The target was the molybdopterin synthase sulfur carrier subunit from Gammaproteobacteria.

Target sequence: MKNIKVLFFGKLKEIWENNHLNLKTESSNIEELYSELLKSASSEPFKSSIKVARNDEFCDWSTTIEDGDEVAFLPPASGG

Starting nanobody, numbered sequentially along the chain: EVQLVESGGGLVQAGGSLRLSCVASGITLSGDVNAWYRQPPGNERDWVATIFRSNTDYADSVKGRFTVSRDNAKNTLYLQMNSLEPEDTATYYCWDDYADIWGQGTLVTVSS

Backbone model:
């Protein structure tokens, strides 16, 4: 069981109606974490268009997460 | 009121350099995410660079030639563009995640 702080940017803030949340999870990597988060989402942004960062470092979706990590999801900017 | 204003664009020969500035007013750019995008003539807007806190990421086509930075004291986002190529010709836009706003753009034309 890991405690993860999730940061949402761009349109993701609207989907989860929050710019962050704290999550207890058994997910092993960012991809699994995002799949878990999508269970509470009303829409599914195309994953390949979203950049991810672990503890302020851009990384791959396959990156392993550990207890106390901060994971950010950065979608492309939306048009005005 | 709340706006981003890009500047520093112009006509430059291939191999040249330009530094774009994006000055914010009505908001503070000390937020977590800012980015540069560009729209080549007749094409869609493409991602160029993102700054997230102290980290940066770049499109493959500009990696090693462009550098994004942010000066929070001046409330300004920068894009240093070196070794410019004709394919870099575009209107360049800055974007702020917190306010979800775009600037009006600054035109960069790179001649061969």

All structures and binding effects here were predicted by computation, and none was measured.

Trial 1 made V33F + D97E in the starting nanobody, and the pair was predicted to bind better. In CDR1, Phe33 lay against the target's Phe9 and Leu74, as valine had. In CDR3, Glu97 kept the salt bridge to target Lys13, the contact with Phe9 and the hydrogen bond to the Gly10 backbone. It also rested against Gly10, although its own backbone no longer bonded to Lys13. Elsewhere, binder Phe52 lost contact with target Asp56, and binder Asp100 lost its hydrogen bond to target Ser78. Neither edit could be credited alone, and both entered the working design.

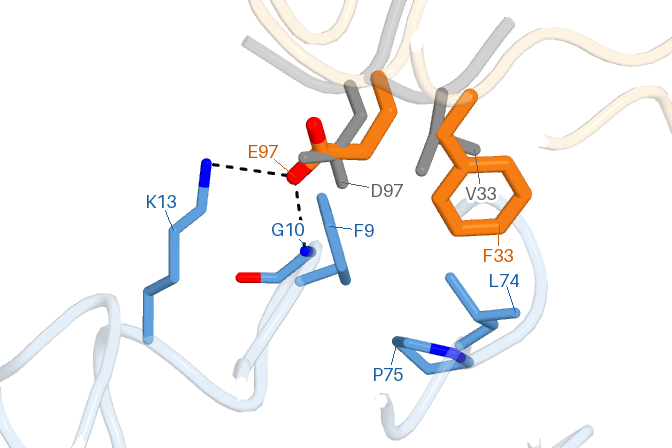
V33F + D97E near target Phe9, Gly10, Lys13 and Leu74, with old side chains in gray, new ones in orange and target residues in blue. Dashes in these pictures mark polar contacts in a single prediction; some don't hold up in repeat predictions, and the text doesn't count them.

Trial 2, N55F + T56W, was expected to hurt badly. In the working design's CDR2, Asn55 leaned on target Phe58 and Thr56 only grazed it. With aromatic residues at both positions, the binder could not be placed reliably. Crowding was a possible cause, but there were no dependable new contacts to inspect. Both edits were dropped.

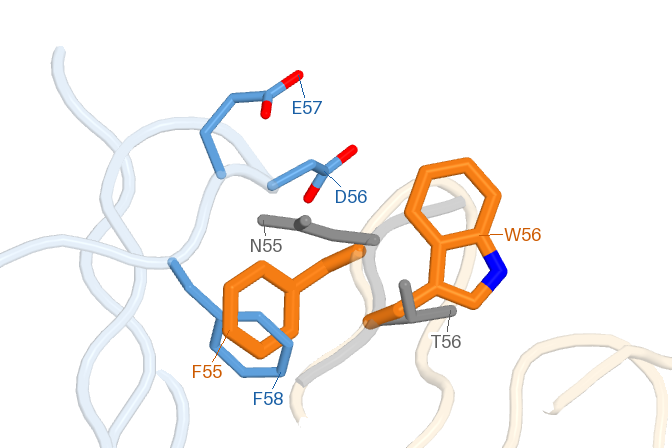
N55F + T56W laid onto the earlier design's pose, beside target Asp56, Glu57 and Phe58.

In trial 3, T50Y left predicted binding about the same. Binder Thr50 had scarcely reached target Lys51 and Phe58, whereas tyrosine lay against both. Binder Phe52 and Asn55 gained contact with target Asp56, but Asn55 left target Phe58, and binder Trp102 lost its hydrogen bond to the target's Ser78 backbone. The gains and losses may have cancelled, and the edit was not kept.

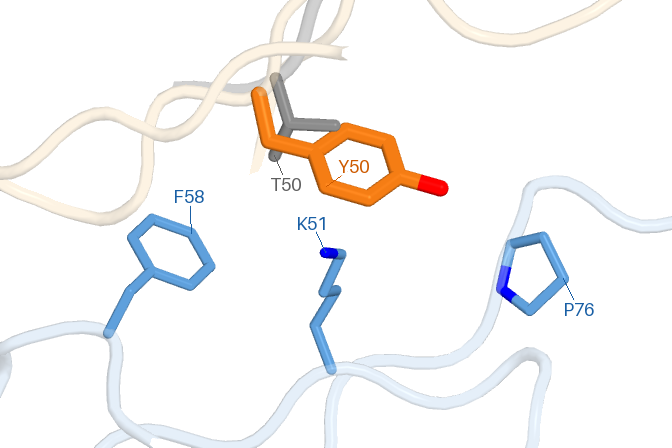
T50Y with target Lys51, Phe58 and Pro76.

Trial 4 tried N55W, which made the nanobody far less likely to bind, by the model. Asn55 had touched target Phe58, while the tryptophan variant gave no trustworthy bound arrangement. One bulky residue at binder position 55 was enough for this result, suggesting limited room there. The working design stood.

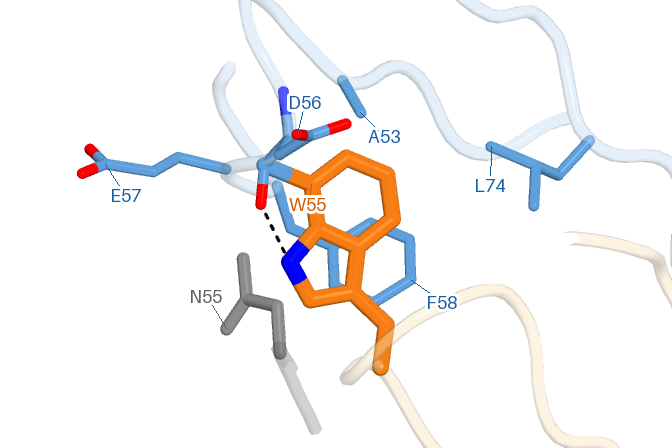
N55W among target Ala53, Asp56, Glu57, Phe58 and Leu74.

Trial 5, D57T, was expected neither to help nor to hurt. Binder Asp57 had formed a salt bridge with target Lys51 and touched Phe58. Threonine contacted both without a charge, so the salt bridge appeared dispensable. The working design retained aspartate.

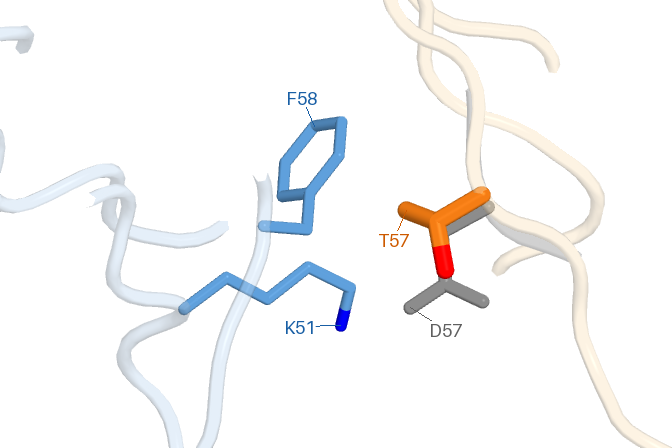
D57T beside target Lys51 and Phe58.

Trial 6 introduced N55S and was predicted to bind better. Serine kept the contact with target Phe58, added one with Glu57 and formed a hydrogen bond to the Phe58 backbone. Nearby, binder Thr50 settled against target Phe58, and binder Phe52 regained target Asp56. A small polar side chain probably let CDR2 sit closer to this target strand, within reach of its backbone. Ser55 was carried forward.

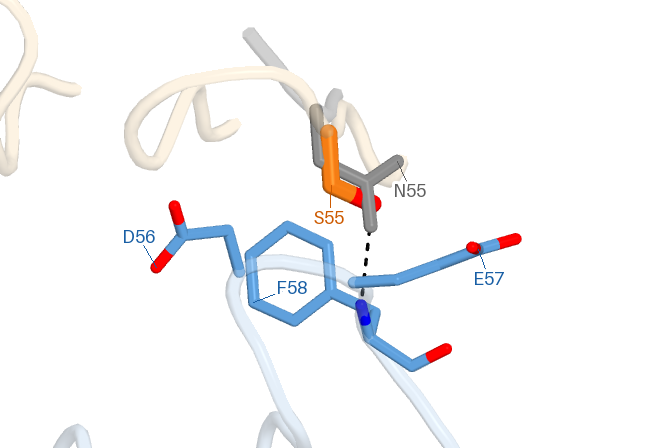
N55S alongside target Asp56, Glu57 and Phe58.

Trial 7 combined F52Y + D100S, with little change in predicted binding. Like the phenylalanine before it, binder Tyr52 covered target Phe9, Ala53, Asp56, Phe58, Ala72 and Leu74, so the ring seemed to serve with or without a hydroxyl. Binder Asp100 had only brushed target Ser78, and serine made no lasting contact. Binder Trp102 gained a hydrogen bond to the target's Gly79 backbone, with no evident net benefit. Neither edit was adopted.

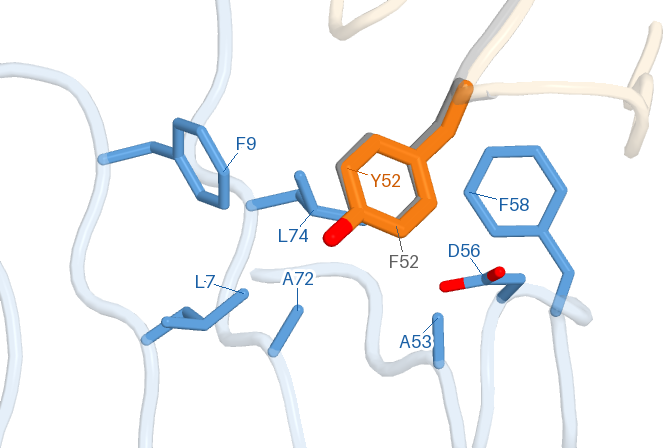
F52Y with target Phe9, Ala53, Asp56, Phe58, Ala72 and Leu74.

In trial 8, R53W was expected to hurt. Binder Arg53 had formed salt bridges with target Asp56 and Glu70. Tryptophan still touched Asp56 but could pair with neither carboxylate, and the missing positive charge was the likely cost. Arginine stayed.

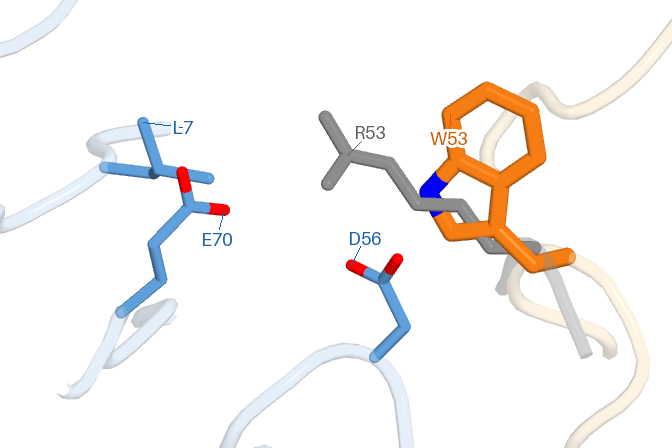
R53W near target Leu7, Asp56 and Glu70.

Trial 9 tested D57I, leaving the nanobody about as likely to bind, by the model. Isoleucine replaced the salt bridge to target Lys51 with a simple contact and remained against Phe58. As with threonine, contact with the lysine and the aromatic ring apparently made up for the lost charge. The working design was unchanged.

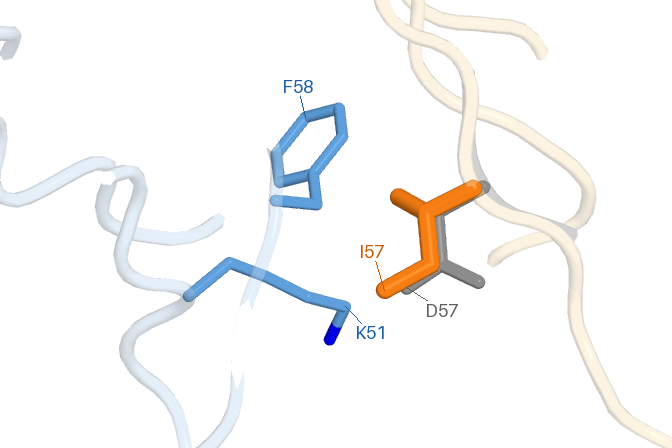
D57I next to target Lys51 and Phe58.

Trial 10, D57T + W95R, was predicted to bind much worse. Binder Asp57 had paired with target Lys51, and binder Trp95 had rested on target Ala77, but the variant had no reliable placement. Because D57T alone had been neutral in an earlier working design, suspicion fell on W95R, which put a charge where a broad ring had met a small nonpolar residue. That edit was not isolated, and both were discarded.

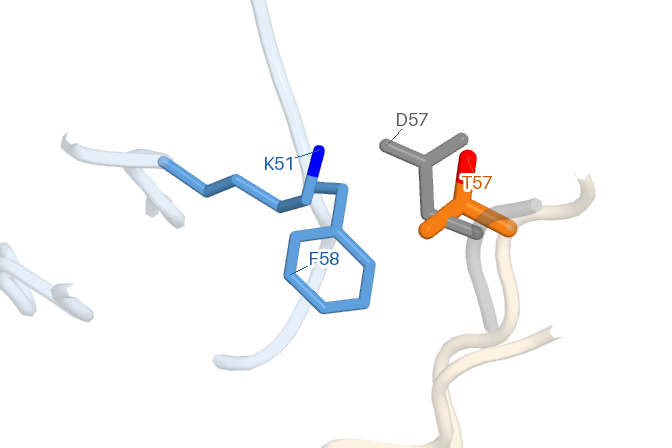
The D57T edit with target Lys51 and Phe58.

Trial 11 paired F33W + T56L and was expected to hurt severely. Binder Trp33 touched target Phe9, Leu74 and Pro75, just as Phe33 did in the working design, and binder Leu56 skimmed target Phe58 as threonine had. The losses lay elsewhere, between binder Phe52 and target Asp56 and between binder Glu97 and target Gly10. Either larger side chain might have shifted the loops, though these small changes hardly explained so large a drop. Neither was retained.

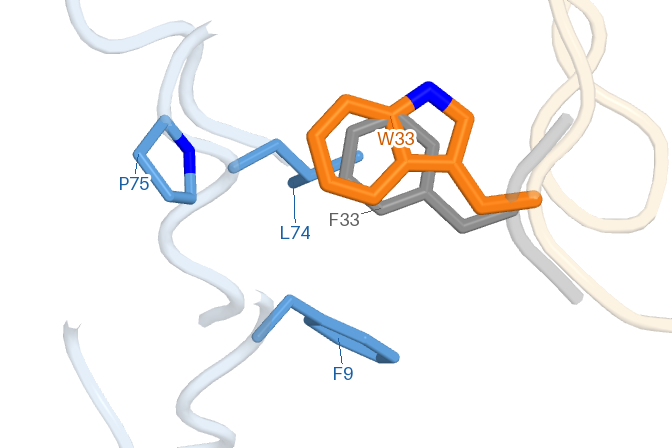
F33W beside target Phe9, Leu74 and Pro75.

With T50M + S55M in trial 12, the nanobody was less likely to bind, by the model. Met50 reached target Lys51 as well as Phe58. Met55 spread across target Asp56, Glu57 and Phe58 but lacked serine's hydrogen bond to the backbone. Binder Phe52 also lost target Ala53 and Asp56, and binder Phe33 lost target Pro75. This fitted a preference for a small polar residue at position 55, although Met50 could have contributed. The pair was set aside.

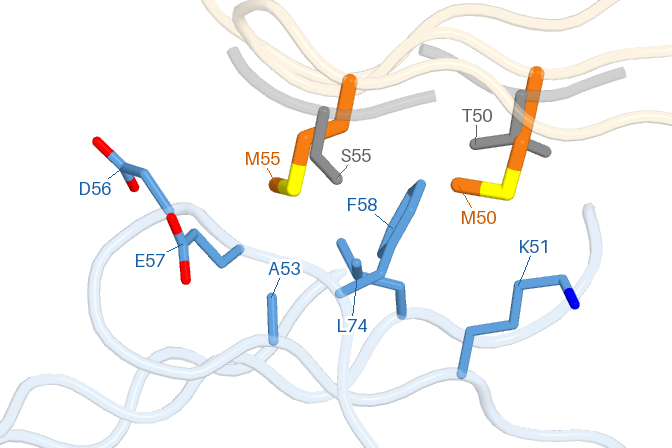
T50M + S55M among target Lys51, Ala53, Asp56, Glu57 and Phe58.

Trial 13 made F52G, which was predicted to bind far worse. Binder Phe52 had spanned the largely nonpolar patch around target Phe9, Ala53, Phe58, Ala72 and Leu74. Without its side chain, no convincing complex emerged. The ring was probably a central anchor, and glycine may also have loosened CDR2. Phenylalanine remained.

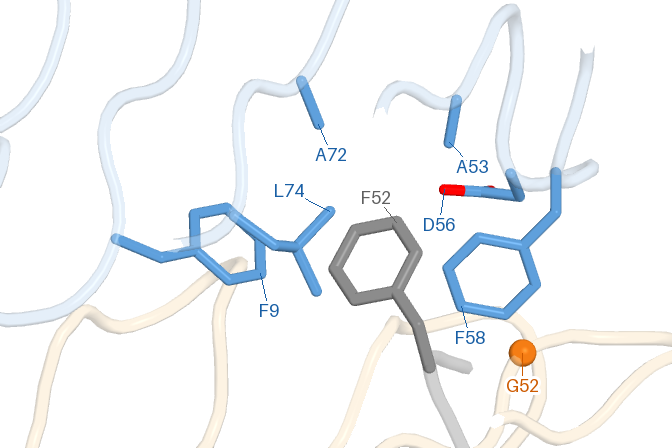
F52G with target Phe9, Ala53, Asp56, Phe58, Ala72 and Leu74.

Trial 14, R53L, was expected to hurt. Leucine stayed against target Asp56 but gave up the salt bridges to Asp56 and Glu70, while binder Phe33 slipped off target Pro75. Both an aromatic and an aliphatic replacement had now fallen short, strengthening the inference that this acidic spot favored a positive charge. Arg53 was kept.

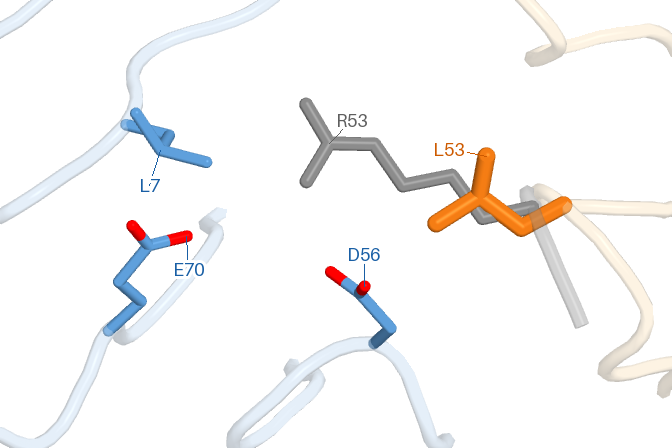
R53L near target Leu7, Asp56 and Glu70.

In trial 15, F33V + S54T was predicted to bind about equally well. Restoring binder Val33 preserved contact with target Phe9 and Leu74 but not Pro75. Neither serine nor threonine at binder position 54 engaged the target consistently. This hinted that D97E had mattered more than V33F in trial 1, although the other sequence differences left that uncertain. The working design kept Phe33 and Ser54.

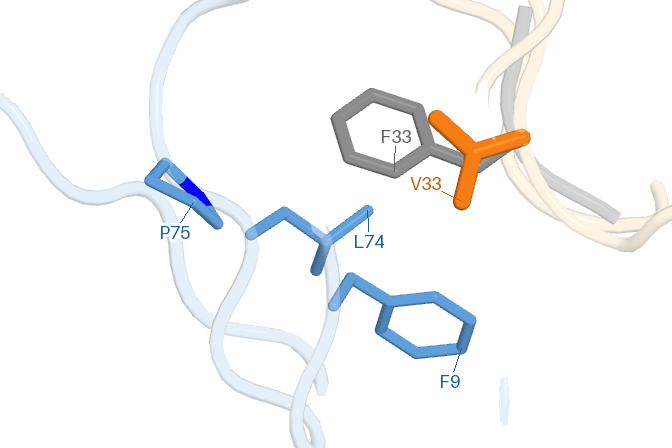
F33V alongside target Phe9, Leu74 and Pro75.

Trial 16 tried F33H, and binding became much less likely, by the model. Histidine held on to target Leu74 but lost Phe9 and Pro75. Since the smaller valine had been tolerated, the polarity of histidine at this hydrophobic patch seemed a better explanation than its size. The edit was rejected.

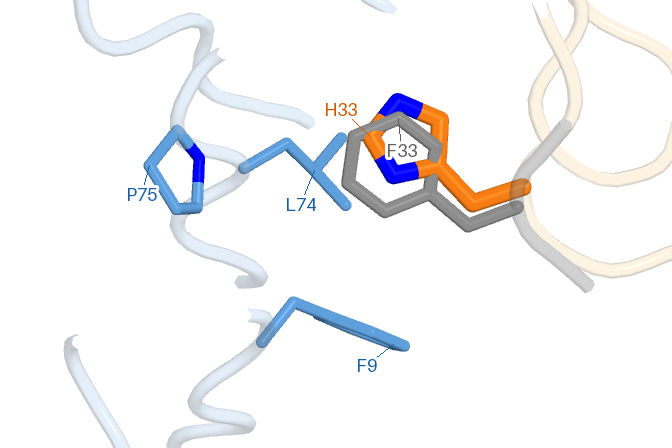
F33H with target Phe9, Leu74 and Pro75.

Trial 17 repeated T50Y, and this time it was expected to help. Binder Thr50 had contacted only target Phe58, while the longer tyrosine also lay against Lys51. Binder Phe33 lost target Pro75. The sole sequence difference from trial 3 was Ser55, which stayed on target Phe58 where Asn55 had let go. Serine may therefore have allowed the ring to add contact without unsettling its neighbors. Tyr50 joined the working design.

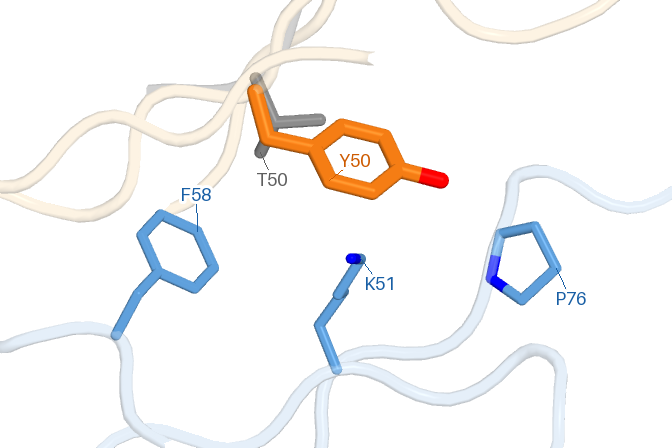
T50Y beside target Lys51, Phe58 and Pro76.

Trial 18, F33I + D57E, was predicted to bind far worse. Binder Ile33 kept contact with target Phe9 and Leu74. Binder Glu57 stayed on target Phe58 but lost the Lys51 salt bridge and, unlike threonine or isoleucine, made no substitute contact with the lysine. New hydrogen bonds linked binder Tyr50 to the target's Pro75 backbone, and binder Asp100 and Trp102 to target Ser78. The contacts did not explain the size of the loss, and neither edit could be blamed alone. Both were dropped.

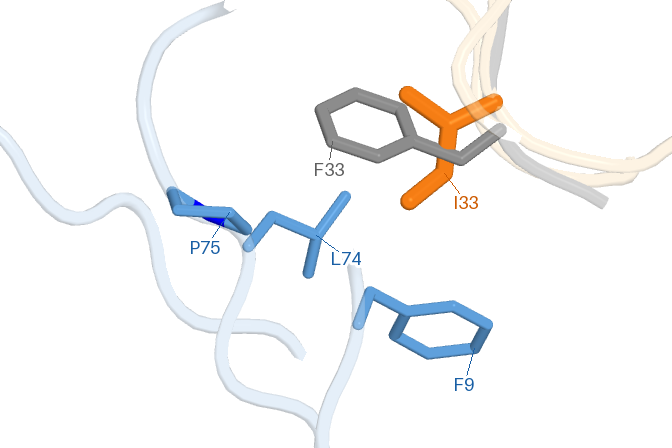
F33I near target Phe9, Leu74 and Pro75.

The best design was the working design from trial 17, carrying V33F + T50Y + N55S + D97E. It was predicted to bind far better than the starting nanobody, with a confidently modelled interface.

Final sequence: EVQLVESGGGLVQAGGSLRLSCVASGITLSGDFNAWYRQPPGNERDWVAYIFRSSTDYADSVKGRFTVSRDNAKNTLYLQMNSLEPEDTATYYCWDEYADIWGQGTLVTVSS

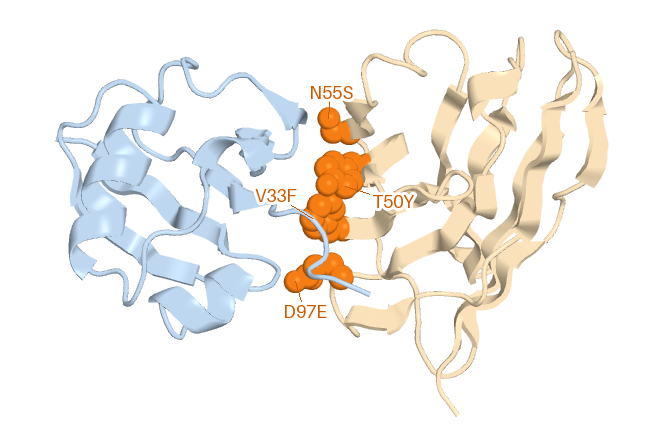
The whole final complex, with the target in pale blue, the binder in pale orange and the side chains that differ from the start as orange spheres.

Against this target, the predictions favored a hydrophobic center with charged partners around it. Binder position 52 called for an aromatic ring, phenylalanine or tyrosine, over the patch around target Phe9, Phe58 and Leu74. Binder position 33 suited phenylalanine or valine against target Phe9 and Leu74. Binder Arg53 paired with target Asp56 and Glu70, and binder Glu97 with target Lys13. Along the target's Phe58 strand, the model preferred a small hydrogen-bonding serine at binder position 55 and, with that present, tyrosine at 50. The charge at binder position 57 appeared optional. Binder Tyr37, Trp95 and Trp102 gathered around target Ala77, and binder Trp47 met target Lys51, though none of these was tested alone.

The predictions disfavored removing the binder's ring at 52, making 53 hydrophobic, placing histidine at 33 or adding bulk at 55. Tryptophan or isoleucine at 33, methionine at 50, larger residues at 56, glutamate at 57 and arginine at 95 appeared only in paired edits that were expected to hurt, so each remained suspect without being individually to blame.